# Exploring a minibinder against a lipopolysaccharide-assembly protein

The target is a bacterial lipopolysaccharide-assembly protein. Its binding site spans helices and neighbouring strands and loops, mixing hydrophobic side chains with polar and charged ones.

Target sequence: MKYMKRFLLICLFSFIAACGYQLEGGGYINKDVTRVAVKVLVNNTSETGADVIFTNALIREILQKTDTKVVDEATATAVIEGTIKSVTFAALSRASAESVIERGISATMDIQMVNKEGEEIWSAMNLSSTESYTTSQDTAADEGNKGTALEKIATRSAERIVSRMLSNF

The starting binder is a helical miniprotein of 75 residues: QEVSIAELMAMMTKDQLEYLKKHGKVPEKDLKDVGVTKEEFKKLDYNNPKDKAKFFALLMKLFKQFYKELYQEQQ

Backbone model:
Amino acid sequence: MKYMKRFLLICLFSFIAACGYQLEGGGYINKDVTRVAVKVLVNNTSETGADVIFTNALIREILQKTDTKVVDEATATAVIEGTIKSVTFAALSRASAESVIERGISATMDIQMVNKEGEEIWSAMNLSSTESYTTSQDTAADEGNKGTALEKIATRSAERIVSRMLSNF
Amino acid sequence: QEVSIAELMAMMTKDQLEYLKKHGKVPEKDLKDVGVTKEEFKKLDYNNPKDKAKFFALLMKLFKQFYKELYQEQQ
Repeated sequence: MKYMKRFLLICLFSFIAACGYQLEGGGYINKDVTRVAVKVLVNNTSETGADVIFTNALIREILQKTDTKVVDEATATAVIEGTIKSVTFAALSRASAESVIERGISATMDIQMVNKEGEEIWSAMNLSSTESYTTSQDTAADEGNKGTALEKIATRSAERIVSRMLSNF
Repeated sequence: QEVSIAELMAMMTKDQLEYLKKHGKVPEKDLKDVGVTKEEFKKLDYNNPKDKAKFFALLMKLFKQFYKELYQEQQ
């Protein structure tokens, strides 16, 4: 009887701790934005489709990591907009002077959130992110690796944007 | 199997194409606007640069509809 009561208390405490851990969530972006529209990002790069890829990554991150709903502009209380200013590639490692085996991909963005009055309520200027990928001697496989790298850098950029929006800074 | 619009929008872009090819009802108007027949859409290959570009153009047209459907699901 005495040990059964102590065992039940330990189990209850463990259950409460697990529940509290799982209840930690993202919250609303910028503290109190419950509904947001995400405009298609302006693509000022030479990378075809960066606008779609980065916009999708940002919407995905908001939906997956925050309580904010993504809605159309007419029903939103705030609008996210921005520009992809650059996407650049650089060799990271070589097998020889003529053989690159790993490349870096970097992206720089300006992002802002405006309210219904058009006032900027949050921004991140010159937000820069970096990822890497492995090259391939097969041309088709190398284009696939580059496309995957573009998706990776877009995801990394979205993670950084939403993380800053959730921190209210 | 069919997913919610929220689940679709949360997919990676490559997976969105494959879902829409198999399960999605893409309006023929939007396909026509990007120069793709329904049969051609079902054969789009995300790893082909020309096909990928056509899909990106289609997605830009679909965002408005996706937002509208997402709002309705959240009501």

Every structure and outcome here comes from a prediction model, so treat each as a plausible estimate rather than a measurement. Each candidate carries one binder mutation and is compared with the working design, the best so far.

## Tyrosine in place of Phe56

What does adding a hydroxyl to this ring in the binder's fifth helix do?

Result: Predicted affinity is about level, and the mutation is not kept. Either ring lies against the target's Gly49, Val52 and Ile53.

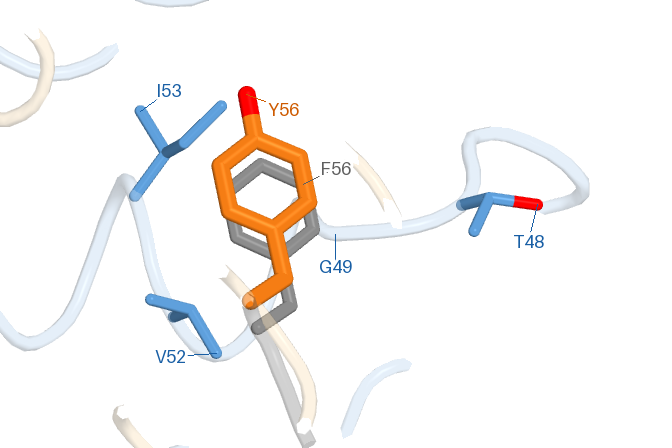
Tyrosine (orange) in place of Phe56 (gray), with target residues Thr48, Gly49, Val52 and Ile53 in blue. In every panel, a dashed line is a polar contact in that particular model; the description keeps to bonds found in a majority of the models.

## Methionine in place of Gln74

How does a nonpolar side chain fare near the end of that helix?

Result: The modelled interaction gets weaker. Gln74 rests against the target's Lys69, whereas the methionine candidate cannot be placed reliably. A polar amide may suit this charged neighbour better.

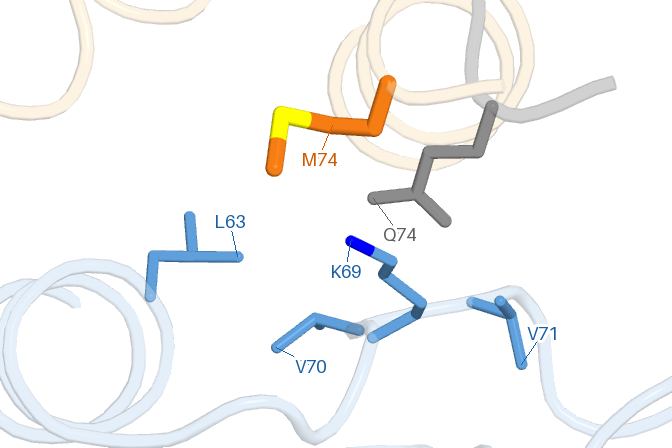
Methionine in place of Gln74, with target residues Leu63, Lys69, Val70 and Val71.

## Asparagine in place of Thr13

Does it matter which small polar residue sits here in the second helix?

Result: Predicted affinity falls. Thr13 hydrogen-bonds through its backbone to the target's Glu151, and with asparagine the binding arrangement is uncertain. Threonine's side chain may help position that backbone.

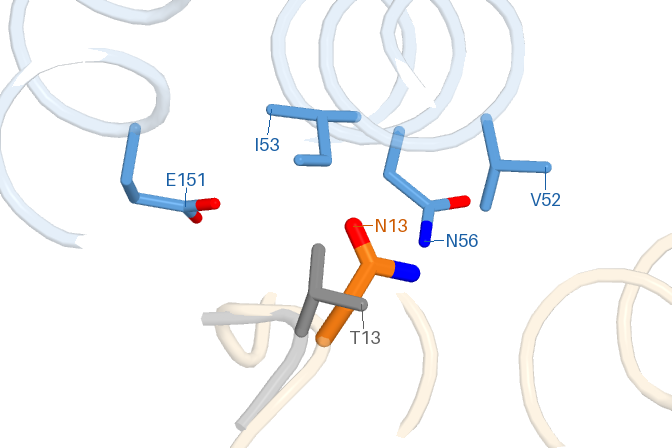
Asparagine in place of Thr13, overlaid on the working design's pose, near target residues Ile53, Asn56 and Glu151.

## Leucine in place of Ala10

What happens with a larger hydrophobic residue in the first helix?

Result: This candidate is predicted to bind more weakly. Ala10 sits against the target's Gln64. Leucine may be too bulky, though there is no dependable structure to confirm it.

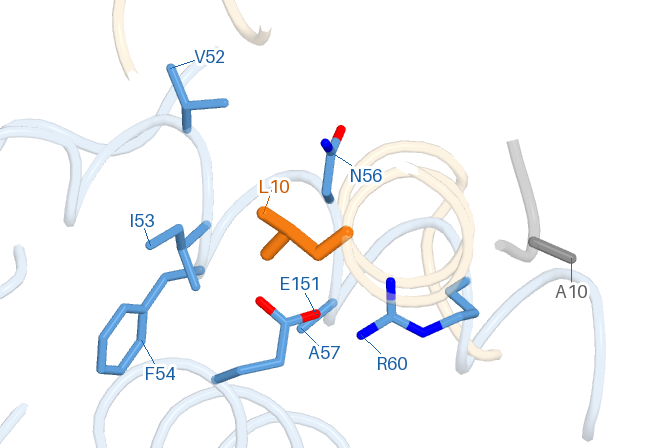
Leucine in place of Ala10, overlaid on the working design's pose, with target residues including Asn56, Ala57 and Arg60.

## Alanine in place of Leu59

What follows from shortening this side chain in the fifth helix?

Result: Predicted affinity falls sharply. Leu59 meets the target's Val52, and with alanine the model settles on no clear complex. A methyl group probably covers too little of the valine.

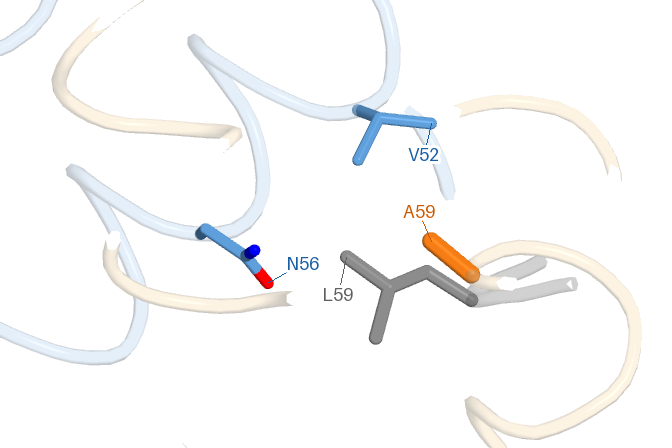
Alanine in place of Leu59, overlaid on the working design's pose, beside target residues Val52 and Asn56.

## Tyrosine in place of Met11

How does the loop after the first helix respond to an aromatic ring?

Result: The candidate comes out behind in the prediction. The backbone of Met11 hydrogen-bonds to the target's Arg60. Tyrosine has the same backbone atoms and its placement is unreliable, so the contacts leave the loss unexplained.

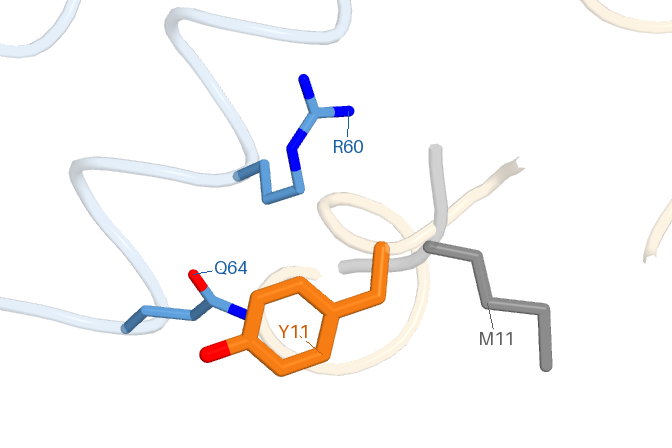
Tyrosine in place of Met11, overlaid on the working design's pose, with target residues Arg60 and Gln64.

## Glutamate in place of Leu59

What if position 59 stays similar in size but becomes charged?

Result: The modelled interaction gets much weaker. Leucine's contact with the target's Val52 gives way to an uncertain complex. Together with the alanine candidate, this suggests a need for both bulk and hydrophobicity.

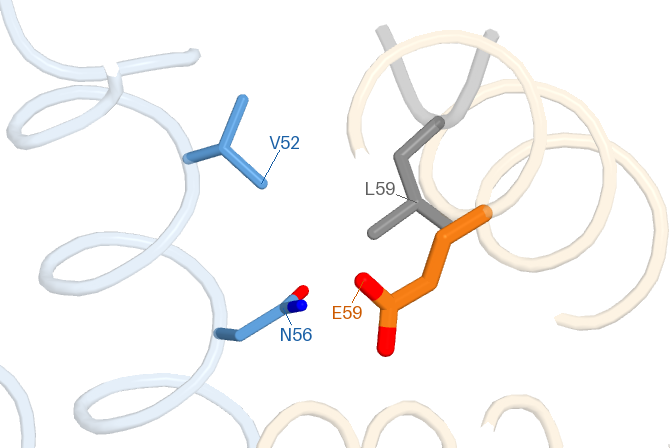
Glutamate in place of Leu59, overlaid on the working design's pose, beside target residues Val52 and Asn56.

## Aspartate in place of Gln74

How does a short, acidic side chain do at position 74?

Result: By the model, this candidate is less likely to bind. Aspartate could in principle pair with the target's Lys69, which Gln74 touches, but no trustworthy arrangement emerges. Since methionine also trails, glutamine's combination of reach and polarity may matter.

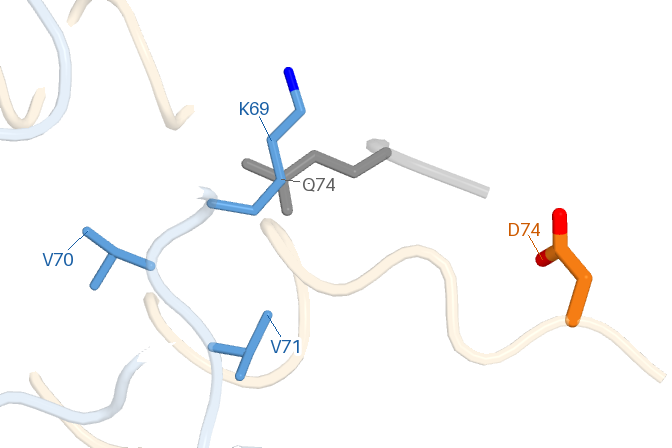
Aspartate in place of Gln74, with target residues Lys69, Val70 and Val71.

## Arginine in place of Ala10

What does a long, positive side chain do at position 10?

Result: Predicted affinity falls steeply. Alanine fits beside the target's Gln64, while arginine leaves the binder's position unresolved. Both larger replacements lose, suggesting limited room, and repulsion from the target's Arg60 may add to the cost.

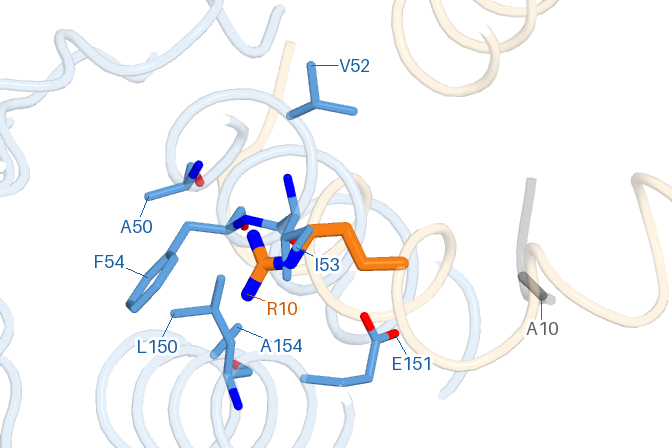
Arginine in place of Ala10, overlaid on the working design's pose, with target residues including Ile53, Phe54 and Glu151.

## Arginine in place of Lys52

Does exchanging one positive residue for another in the fifth helix matter?

Result: The candidate is predicted to bind far more tightly and becomes the working design. Lys52 only grazes the target's Gly147, and arginine brushes both Gly147 and Glu143. Nearby, binder residues Asn47 and Pro49 gain contacts with the target's Gly144 and Glu143, respectively. Arginine's broad guanidinium group may help settle this part of the binder against the acidic patch.

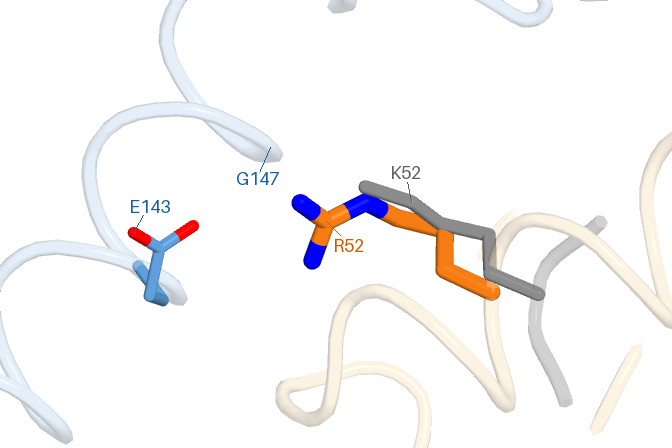
Arginine in place of Lys52, with target residues Glu143 and Gly147.

## Tyrosine in place of Phe56, alongside Arg52

What does the added hydroxyl do in the new working design?

Result: Predicted affinity rises, and Tyr56 is carried forward. The ring still lies against the target's Gly49, Val52 and Ile53, so contacts alone do not explain the gain. The mutation was neutral alongside Lys52, suggesting that its value depends on the arginine one helical turn away.

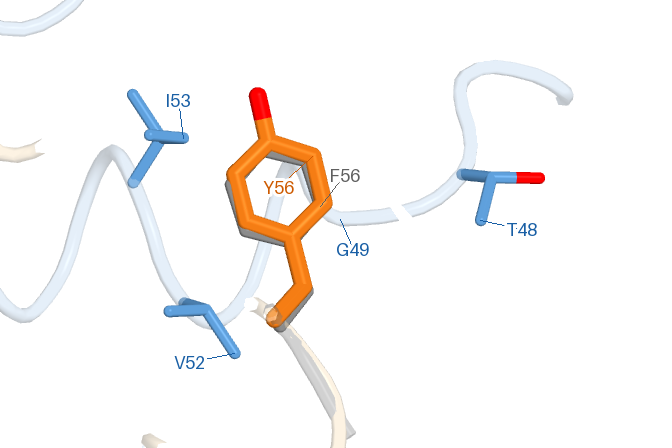
Tyrosine in place of Phe56, with target residues Thr48, Gly49, Val52 and Ile53.

## Aspartate in place of Met9

What comes of putting a short acid in the first helix?

Result: This candidate comes out far behind in the prediction. Met9 lightly touches the target's Ile59, Arg60 and Leu63. Asp9 gains a backbone hydrogen bond to Arg60, and the binder's Phe63 reaches Ile59. However, binder residues Thr13 and Gln16 lose their hydrogen bonds to the target's Asn56, and the binder's Ala10 leaves the target's Gln64. A charge near hydrophobic residues may shift this whole segment.

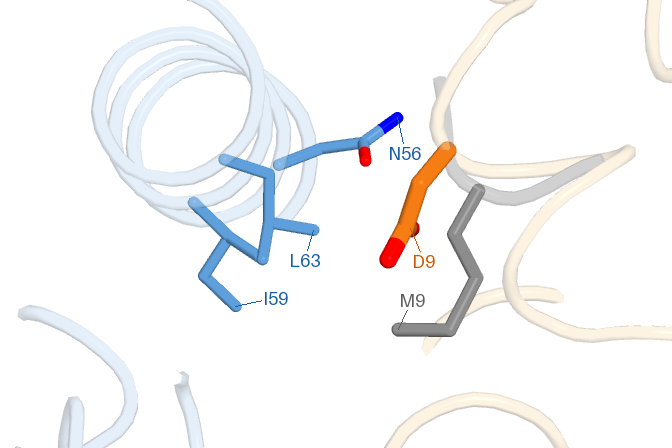
Aspartate in place of Met9, with the earlier binder overlaid on the new pose, near target residues Asn56, Ile59 and Leu63.

## Glutamine in place of Tyr67

How does a flexible amide compare with a ring here in the fifth helix?

Result: The modelled interaction gets stronger, and Gln67 joins the working design. Like tyrosine, it hydrogen-bonds to the backbone of the target's Val38 and touches Ile59 and Val70, and it also reaches Val71. Binder residues Met9 and Phe63 now pack against Ile59, perhaps because the slimmer side chain lets them approach.

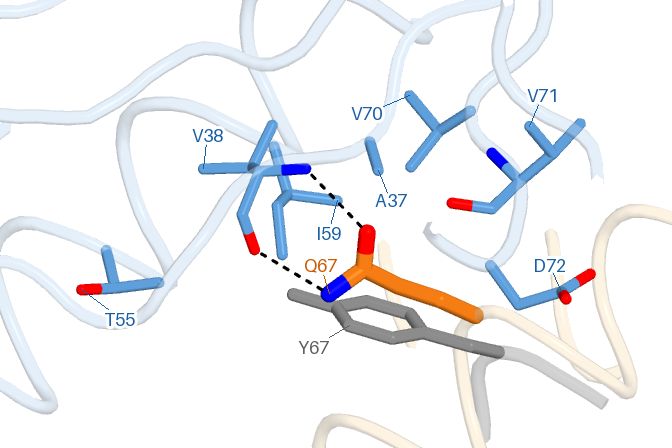
Glutamine in place of Tyr67, with target residues including Val38, Ile59, Val70 and Val71.

## Tryptophan in place of Phe63

What does a larger ring do in the middle of the fifth helix?

Result: The candidate is predicted to bind much more weakly. Phe63 nestles among the target's Val40, Val52, Thr55, Asn56 and Ile59, but tryptophan retains only Asn56 and Ile59. The binder's Gln67 also loses the target's Val70, although its Thr13 gains a backbone hydrogen bond to the target's Glu151. The indole appears too large to seat as phenylalanine does.

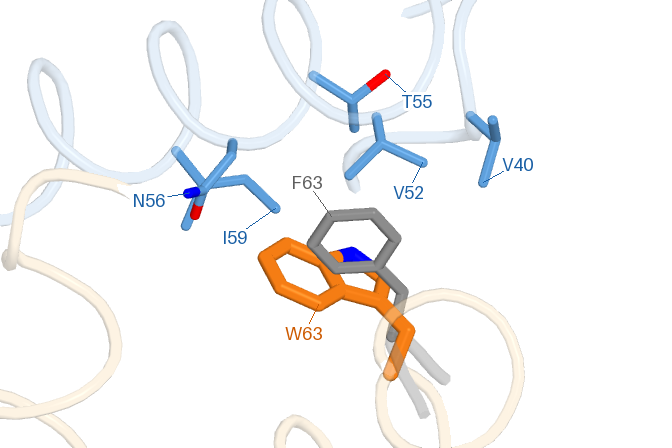
Tryptophan in place of Phe63, with target residues Val40, Val52, Thr55, Asn56 and Ile59.

## Methionine in place of Arg52

What if position 52 stays long but becomes uncharged?

Result: Binding becomes far less likely, by the model. In the working design, Arg52 now hydrogen-bonds to the backbone of the target's Glu143. Methionine's side chain cannot donate that bond, and no reliable complex emerges. Lysine also trails arginine, so the guanidinium group probably offers more than length or charge alone.

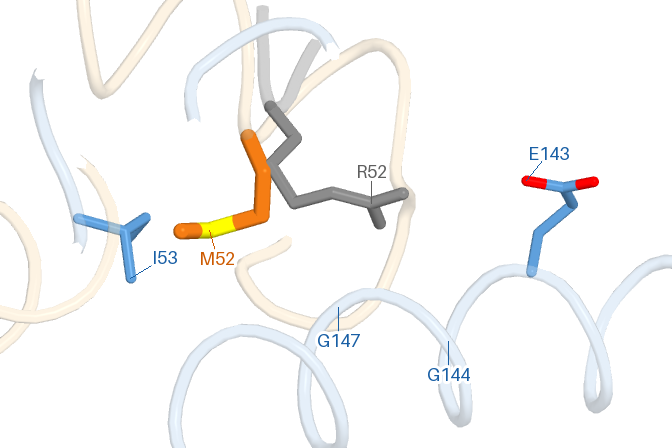
Methionine in place of Arg52, overlaid on the working design's pose, with target residues Ile53, Glu143, Gly144 and Gly147.

## The resulting design

The best design overall has arginine in place of Lys52, tyrosine in place of Phe56 and glutamine in place of Tyr67. It comes out far ahead of the start in the prediction, with a confidently modelled interface.

Final sequence: QEVSIAELMAMMTKDQLEYLKKHGKVPEKDLKDVGVTKEEFKKLDYNNPKDRAKFYALLMKLFKQFQKELYQEQQ

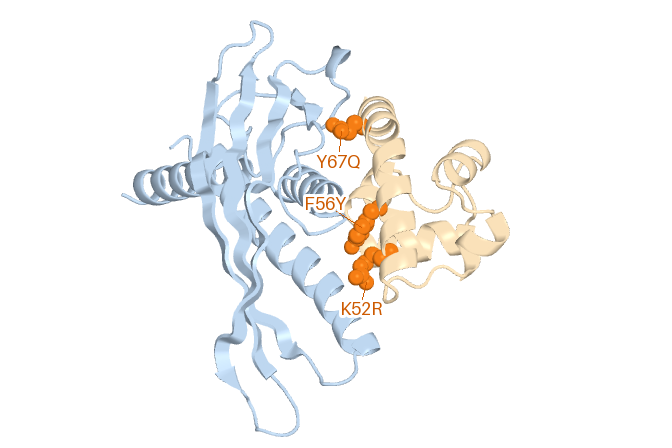
The whole final complex, with the target pale blue, the binder pale orange and the side chains that differ from the start as orange spheres.

## What this target wants from a binder

The predictions favor a closely fitted hydrophobic face on the binder's fifth helix. Tyr56, Leu59, Met60 and Phe63 surround the target's Val52, with leucine preferred to alanine or glutamate at 59, and phenylalanine to tryptophan at 63. Tyrosine's advantage at 56 appears only alongside Arg52.

On either side of that face, they favor long polar side chains. The binder's Arg52 and Gln67 hydrogen-bond to the target backbone at Glu143 and Val38, respectively, and its Gln74 meets the target's Lys69.

Near the binder's N-terminus, they favor Met9 against the target's Ile59, a small residue at 10, Met11 beside the target's Arg60, and Thr13 and Gln16 hydrogen-bonding to the target's Asn56. By the model, the changes to avoid there are an acid at 9, bulk at 10, tyrosine at 11 and asparagine at 13.